User: What surface does this 64-residue minibinder cover on its target, a bacterial PIN domain-containing protein?

Target: MKVLLDTHALLWLISDDDRLSENAKLIFLNHGNRLFFSVASLWEICIKKSLEKIALKNGWLRTIQAEMEANTIQWLPIETAHCAELAELPFHHRDPFDRMLVAQAIVEDMQLLSRDSRLSDYAIERVW

Starting binder: SLSNEEIYEQALNAFKASYAETGDPDLGMAALRQWVDDNVSEEDQEFFRSRGRFLARQYLRKLQ

Folding the sequences together gives this model.
């Protein structure tokens, strides 16, 4: 399966954080899965850092890139089809980054790995 | 052939055996990688080395 990681899922995975669910670990360990991390999630991190809403160690982007490469996690760029799909989404909540991830998951036929159960209100397969 | 779970169990056991003998996580990782090279198809070796490293790190964290 193709699986799109949300921001927290990636960060908890690379830091071995206990908040990563057992099912999320099984998904990561399953040879049949292809894992992706969105440029939209990187953009979210950058905005939060710029607003001083998250503390990040020096070299945080290099750490993310190195861990993605070591674990065969692919960047998912934002495409015009993703933007078009986002425009058609119902408004279940207002977070633009979550809405982009949902749109990408729909267009790319991906499961969305996220602890946020509210994302199950969209026409996607959320796993956690 | 071995299942996904059997591969992980045996690869991690190779790590644990070397680490128990040497106290050196780098030698443990070398043993894990060697087991994967010897027992997993060439096509899948990169994947299982990567995931084995994740499991070895988790094992080490749970020791302390």
């Amino acid at each position: 399966m193709k699986v799109l990681l949300d921001t927290h899922a990636l960060l908890w995975l690379i830091s071995d954080d206990d908040r990563l669910s057992e099912n999320a670990k099984l998904i990561f360990l399953n040879h049949g899965n292809r894992l992706f991390f969105s440029v939209a999630s990187l953009w979210e991190i950058c905005i939060k850092k710029s607003l001083e809403k998250i503390a990040l160690k020096n070299g945080w982007l290099r750490t993310i890139q190195a861990e993605m490469e070591a674990n065969t996690i692919q960047w998912l760029p934002i495409e015009t089809a993703h933007c078009a799909e986002l425009a058609e989404l119902p408004f279940h909540h207002r977070d633009p980054f979550d809405r982009m991830l949902v749109a990408q998951a729909i267009v790319e036929d991906m499961q969305l790995l996220s602890r946020d159960s509210r994302l199950s209100d969209y026409a996607i397969e959320r796993v956690w | 052939s071995l299942s996904n779970e059997e591969i992980y169990e045996q690869a991690l056991n190779a790590f644990k055996a070397s680490y128990a003998e040497t106290g050196d996580p780098d030698l443990g990782m070398a043993a894990l990688r060697q087991w994967v090279d010897d027992n997993v198809s060439e096509e899948d070796q990169e994947f299982f080395r990567s995931r084995g490293r994740f499991l070895a790190r988790q094992y080490l964290r749970k020791l302390q």

Model: It covers a hydrophobic patch formed by the target's L13, F28 and L29, bordered by loop residues D16, N30 and H31 and a helix carrying E67, A70 and N71. The binder lays helix 3 across it, while helix 1 reaches target L29. Every structure and outcome here is computed, and none is a binding measurement.

User: Each round builds on the best design so far, the parent sequence. Does the binder mutation R61→K weaken or strengthen binding?

Model: It strengthens predicted binding. On helix 3, arginine rests against target D16 and forms a salt bridge with it. Lysine instead hydrogen-bonds to the D16 backbone and pairs with target D18, which may suit this acidic loop better. Binder F54 and Q58 gain contacts, while N4 and R57 lose some. K61 is kept.

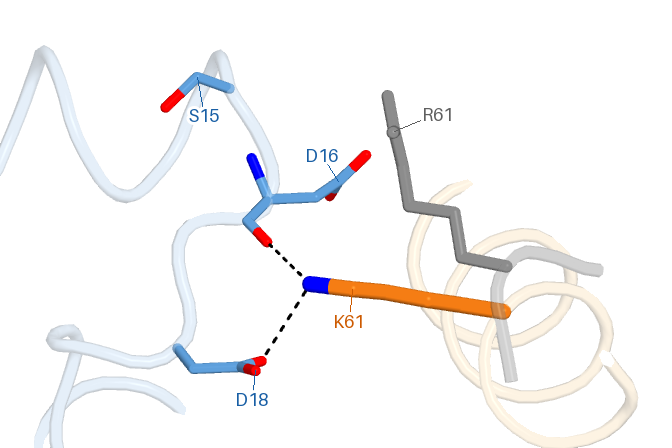
R61→K beside target D16 and D18, with the old side chain gray, the new one orange and target residues blue. In every panel, a dashed line is a polar contact in that particular model; the description keeps to bonds found in a majority of the models.

User: Would a variant with R51→I and F54→K be a stronger or weaker candidate?

Model: Far weaker, by prediction. In the parent sequence, these helix 3 residues together cover the hydrophobic patch, and R51 hydrogen-bonds to the backbone of target F28 and N71. The variant cannot be placed reliably, and this round cannot separate the two mutations.

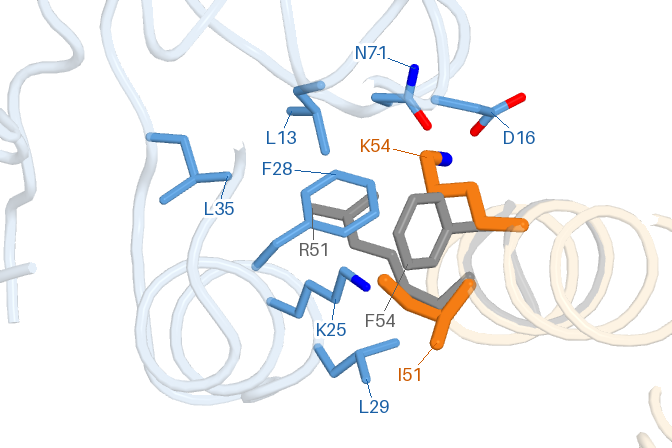
R51→I and F54→K laid onto the earlier pose, near target L13, F28, L29 and N71.

User: Is the interaction likely to be reinforced by R51→L alone?

Model: No, it is predicted to be severely undermined. Leucine is hydrophobic, but its side chain cannot donate arginine's hydrogen bonds. That explanation is an inference, since no dependable binding arrangement emerges.

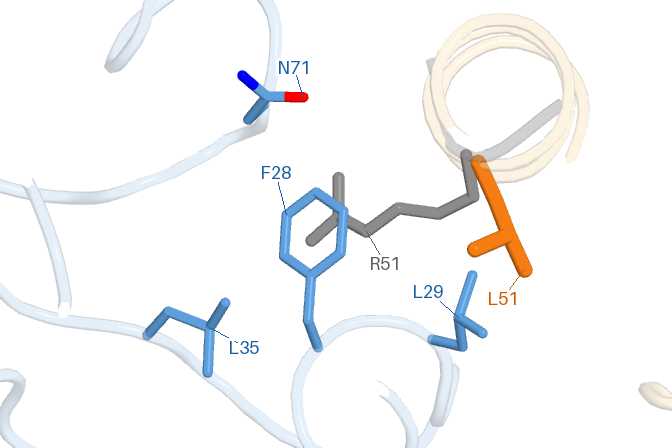
R51→L laid onto the earlier pose, near target F28, L29 and N71.

User: Does binding survive N4→Q intact?

Model: Yes, and it is predicted to improve. On helix 1, asparagine only grazes target N30 and H31. Glutamine, one carbon longer, lies against N30 and hydrogen-bonds to the H31 backbone, so reach probably helps. Q4 joins the parent sequence.

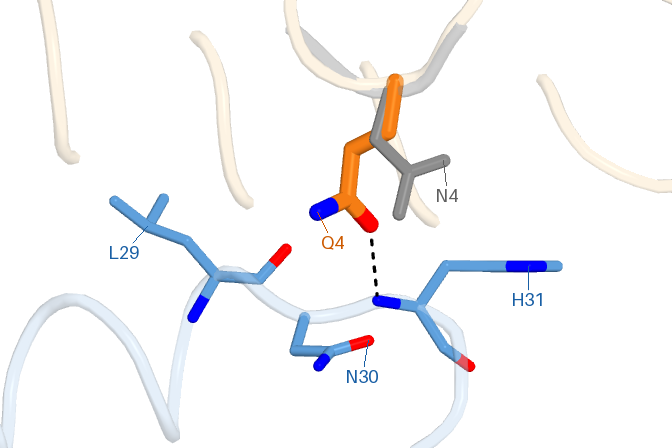
N4→Q beside target L29, N30 and H31.

User: Does R57→Y weaken or strengthen binding?

Model: It weakens modelled binding. This helix 3 arginine now leans on target D16 and forms a salt bridge with it. Neutral tyrosine hardly reaches D16, suggesting that the charge pairing matters.

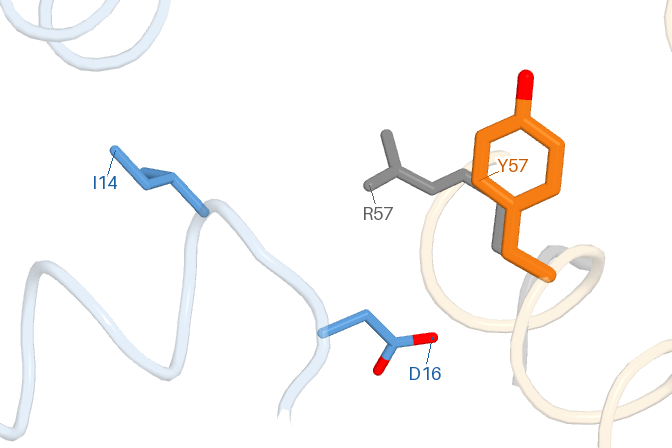
R57→Y near target I14 and D16.

User: Would Y8→Q make a stronger or weaker candidate?

Model: Neither; the predictions are about equivalent. Both helix 1 side chains sit against target L29 and hydrogen-bond to its backbone, so the ring seems dispensable. Binder Q4 adds a bond to target N30 without evident benefit, and Y8 stays.

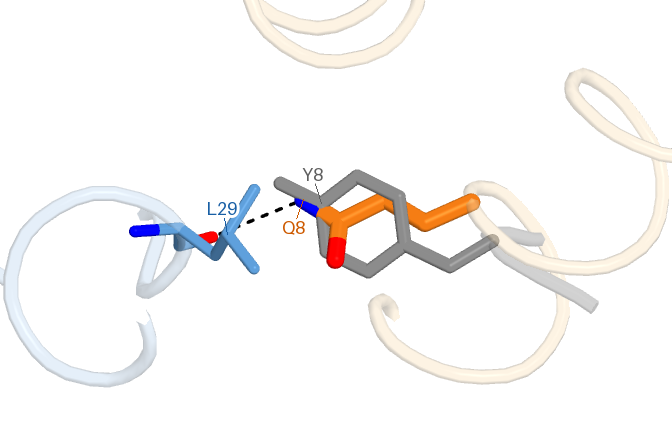
Y8→Q beside target L29.

User: Is R51→I by itself likely to reinforce the interaction?

Model: No, predicted binding falls sharply, even with binder F54 retained. There is no trustworthy placement to inspect, but isoleucine, like leucine, lacks the reach and donors that arginine offers the target backbone.

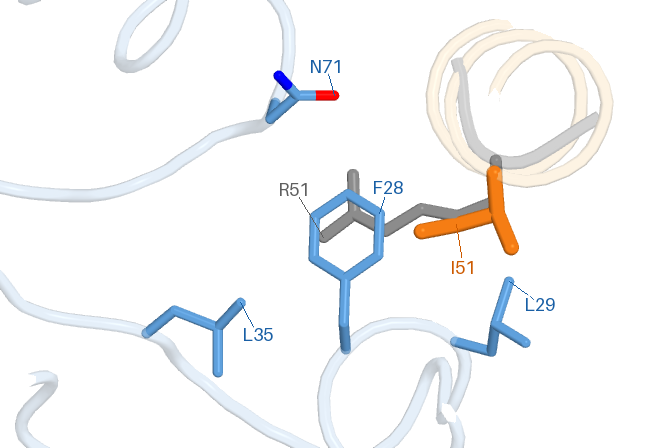
R51→I laid onto the earlier pose, near target F28, L29 and N71.

User: Does binding survive F48→Y together with R49→K?

Model: Yes, and the prediction improves. On helix 3, F48 rests on target H31, whereas tyrosine only brushes it, and neither residue at 49 holds a steady target contact. Binder Q4 gains a hydrogen bond to the target's L29 backbone, but the contacts do not show which mutation helps. Both are carried forward.

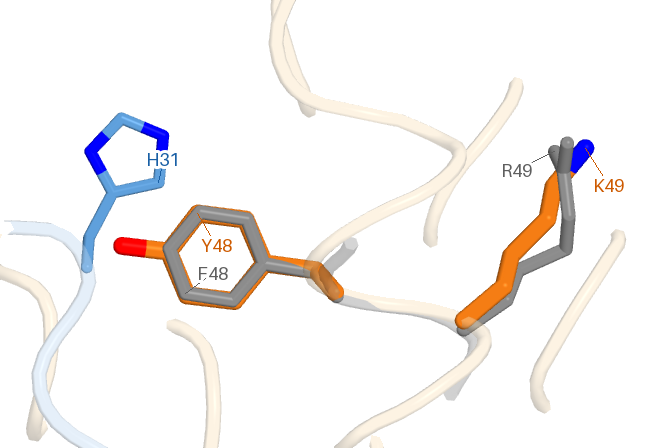
F48→Y and R49→K, shown with target H31.

User: Do Q4→D and F47→V together weaken or strengthen binding?

Model: They greatly weaken it in the prediction. Aspartate bonds to target H31 but gives up glutamine's contacts with L29 and N30. On helix 3, valine still touches H31, as phenylalanine does. Binder D44 loses its bond to H31, and S50 switches its hydrogen bonding from target A70 and N71 to T72. Either mutation could be responsible.

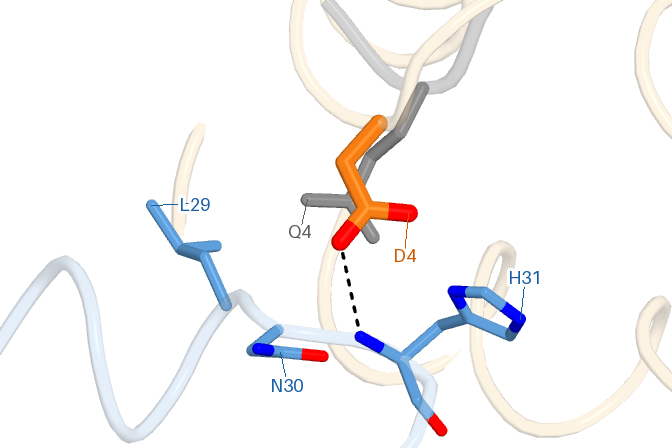
Q4→D beside target L29, N30 and H31.

User: Would D44→N with F47→S be a stronger or weaker candidate?

Model: Much weaker, the prediction suggests. From helix 3, D44 hydrogen-bonds to target H31 while F47 presses against it. Both replacements scarcely meet H31, and binder S50 and R51 lose hydrogen bonds to target N71. A looser hold on the histidine may unsettle the neighbouring contacts.

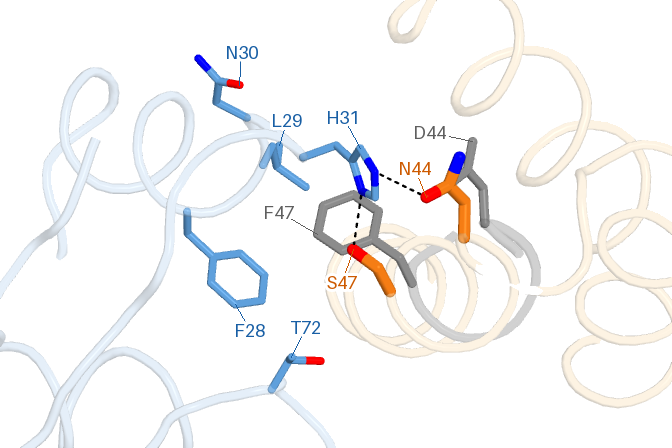
D44→N and F47→S near target N30, H31 and T72.

User: Is the interaction likely to be reinforced by R57→E?

Model: No, it is expected to be undermined. Glutamate cannot form arginine's salt bridge with target D16 and makes little contact there, while binder Q58 loses a bond to target K25. As with tyrosine, removing the positive charge appears costly.

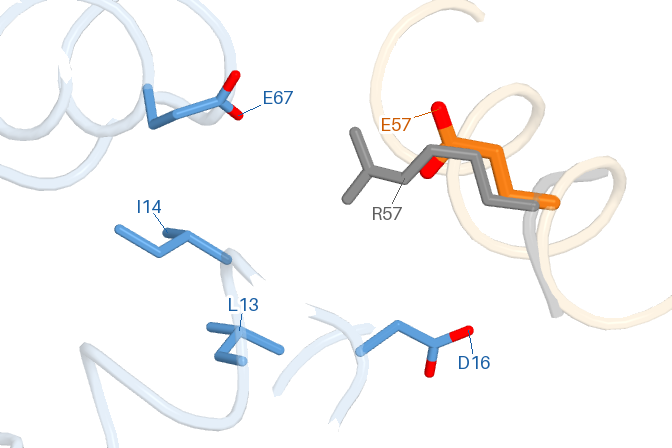
R57→E near target D16 and E67.

User: Does binding survive R51→T intact?

Model: No, computed binding weakens greatly. Threonine still touches target F28 and L29, but arginine's hydrogen bonds to the F28 and N71 backbone are gone. Hydrophobic contact alone appears insufficient here.

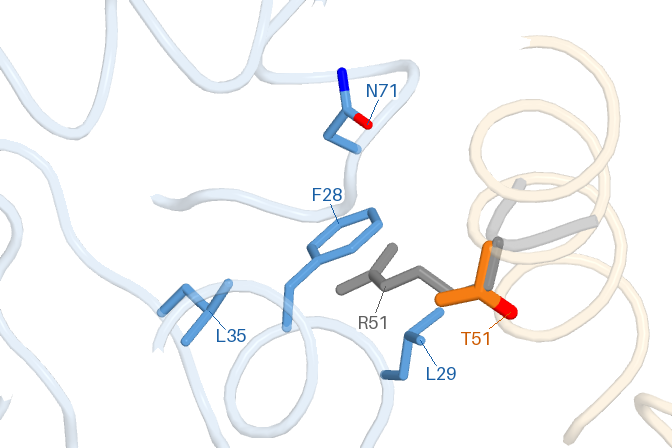
R51→T beside target F28, L29 and N71.

User: Do S50→F and F54→L weaken or strengthen binding?

Model: They weaken predicted binding severely. On helix 3, S50 hydrogen-bonds to target N71 and the A70 backbone, while F54 covers target L13, K25 and F28. Phenylalanine may crowd the first site and leucine may underfill the second, but the variant's placement is too uncertain to tell.

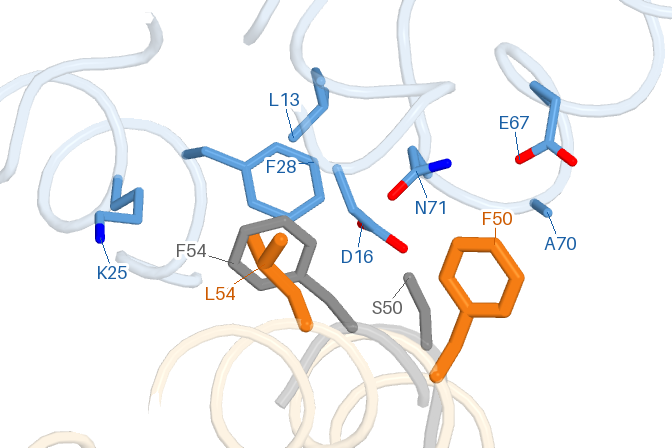
S50→F and F54→L near target L13, F28, A70 and N71.

User: Would F47→I alone give a stronger or weaker candidate?

Model: Far weaker, as modelled. Isoleucine keeps contact with target H31, while binder Q4 settles against H31 and loses its bond to the target's L29 backbone. These modest shifts hardly explain so large a drop. Perhaps a flat ring fits the histidine better than a branched chain.

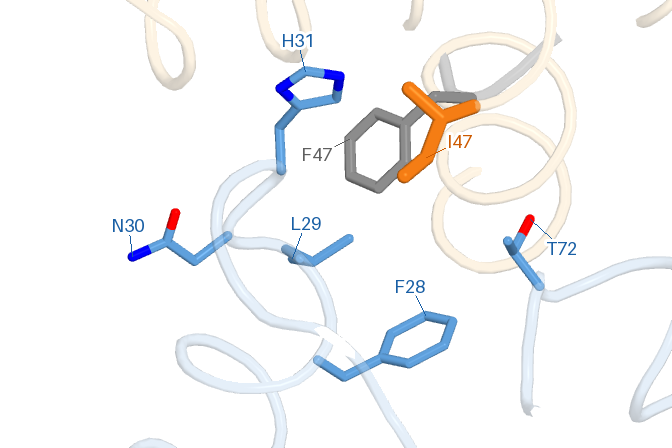
F47→I near target N30, H31 and T72.

User: Is Q34→R likely to reinforce the interaction?

Model: No, it is predicted to stay about as it is. Neither side chain at this helix 2 position contacts the target consistently, which probably explains the tolerance. Q34 stays.

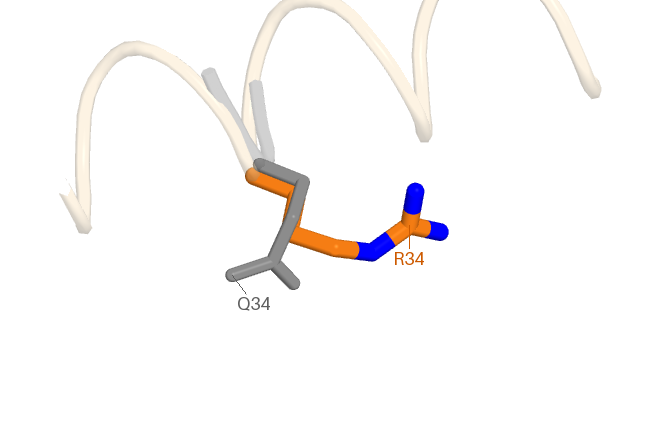
Q34→R, with no target residue close enough to draw.

User: Does binding survive R53→L intact?

Model: Yes, essentially intact in the prediction. Leucine gives up this helix 3 arginine's salt bridge with target E67, and binder Q4 and S50 lose bonds to the target backbone. The bridge apparently adds little, though the parent sequence retains R53.

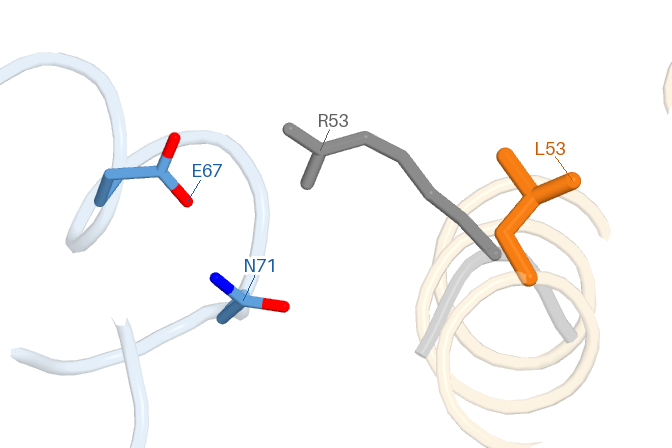
R53→L near target E67 and N71.

User: Does R51→W weaken or strengthen binding?

Model: It sharply weakens computed binding. Tryptophan extends the packing to target L13 and L35 and keeps the bond to the N71 backbone, but loses the one to F28. Binder F54 also comes away from target F28, and R57 stops resting on D16. The bulky ring may displace useful neighbours.

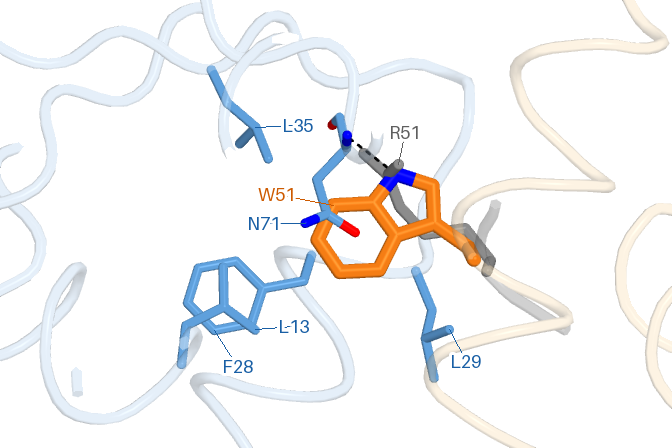
R51→W among target L13, F28, L29, L35 and N71.

User: Would F47→L be a stronger or weaker candidate?

Model: Much weaker, by prediction. Leucine keeps contact with target H31 and adds N71, but binder D44 loses its bond to H31, and Q4 its bond to the L29 backbone. Again, a hydrophobic chain seems unable to replace the ring.

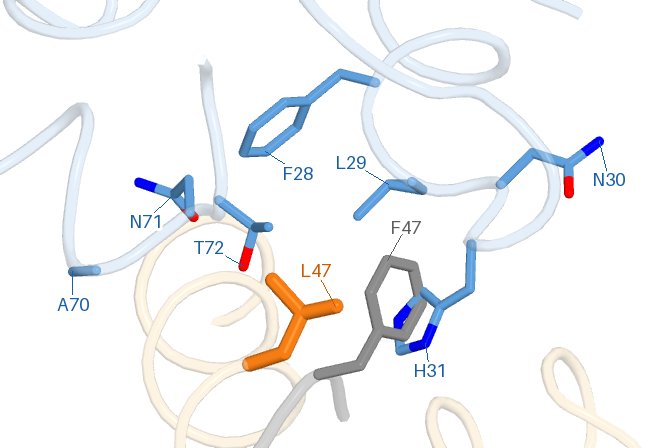
F47→L near target H31 and N71.

User: Is the interaction likely to be reinforced by F54→W?

Model: No, it is expected to remain much the same. Tryptophan preserves the packing on target L13, K25 and F28, adding L29 and a bond to the L13 backbone. Binder R57 gains a salt bridge with target E67, while Q58 loses its bond to K25. A larger ring seems to fit without net benefit, so F54 stays.

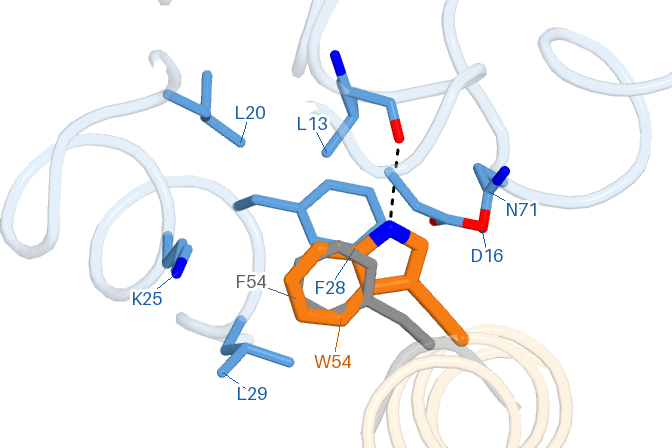
F54→W among target L13, K25, F28 and L29.

User: Which design is best overall?

Model: The one carrying N4→Q, F48→Y, R49→K and R61→K. It is predicted to bind far better than the start, with a confidently modelled interface.

Its sequence: SLSQEEIYEQALNAFKASYAETGDPDLGMAALRQWVDDNVSEEDQEFYKSRGRFLARQYLKKLQ

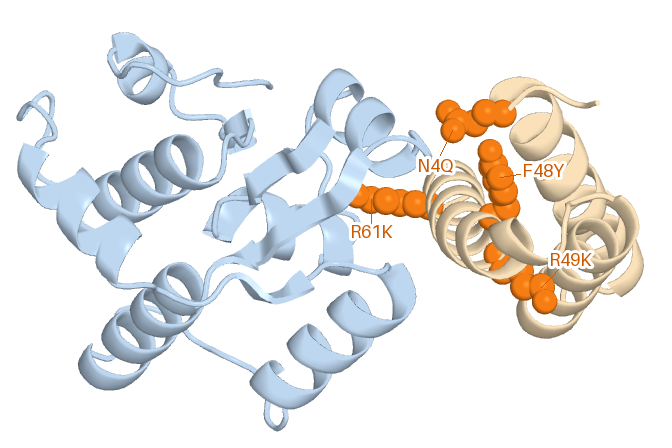
The final complex, with the target pale blue, the binder pale orange and side chains that differ from the start as orange spheres.

User: What does this target want from a binder?

Model: The predictions favor a helix built around binder R51, which both packs on the hydrophobic patch and hydrogen-bonds to the backbone of target F28 and N71, and F47, whose ring meets target H31. At binder position 54, phenylalanine and tryptophan serve about equally. Binder D44 and S50 supply hydrogen bonds, although neither is tested alone.

Around that centre, they favor positive binder residues, R57 and K61, facing target D16 and D18, and glutamine at 4 reaching the target's N30 and H31. Binder positions 8, 34 and 53 tolerate the mutations tried, and Y48 with K49 helps as a pair. They disfavor replacing R51 with a shorter side chain or a bulky ring, trading the ring of F47 for an aliphatic chain, and removing the positive charge at 57.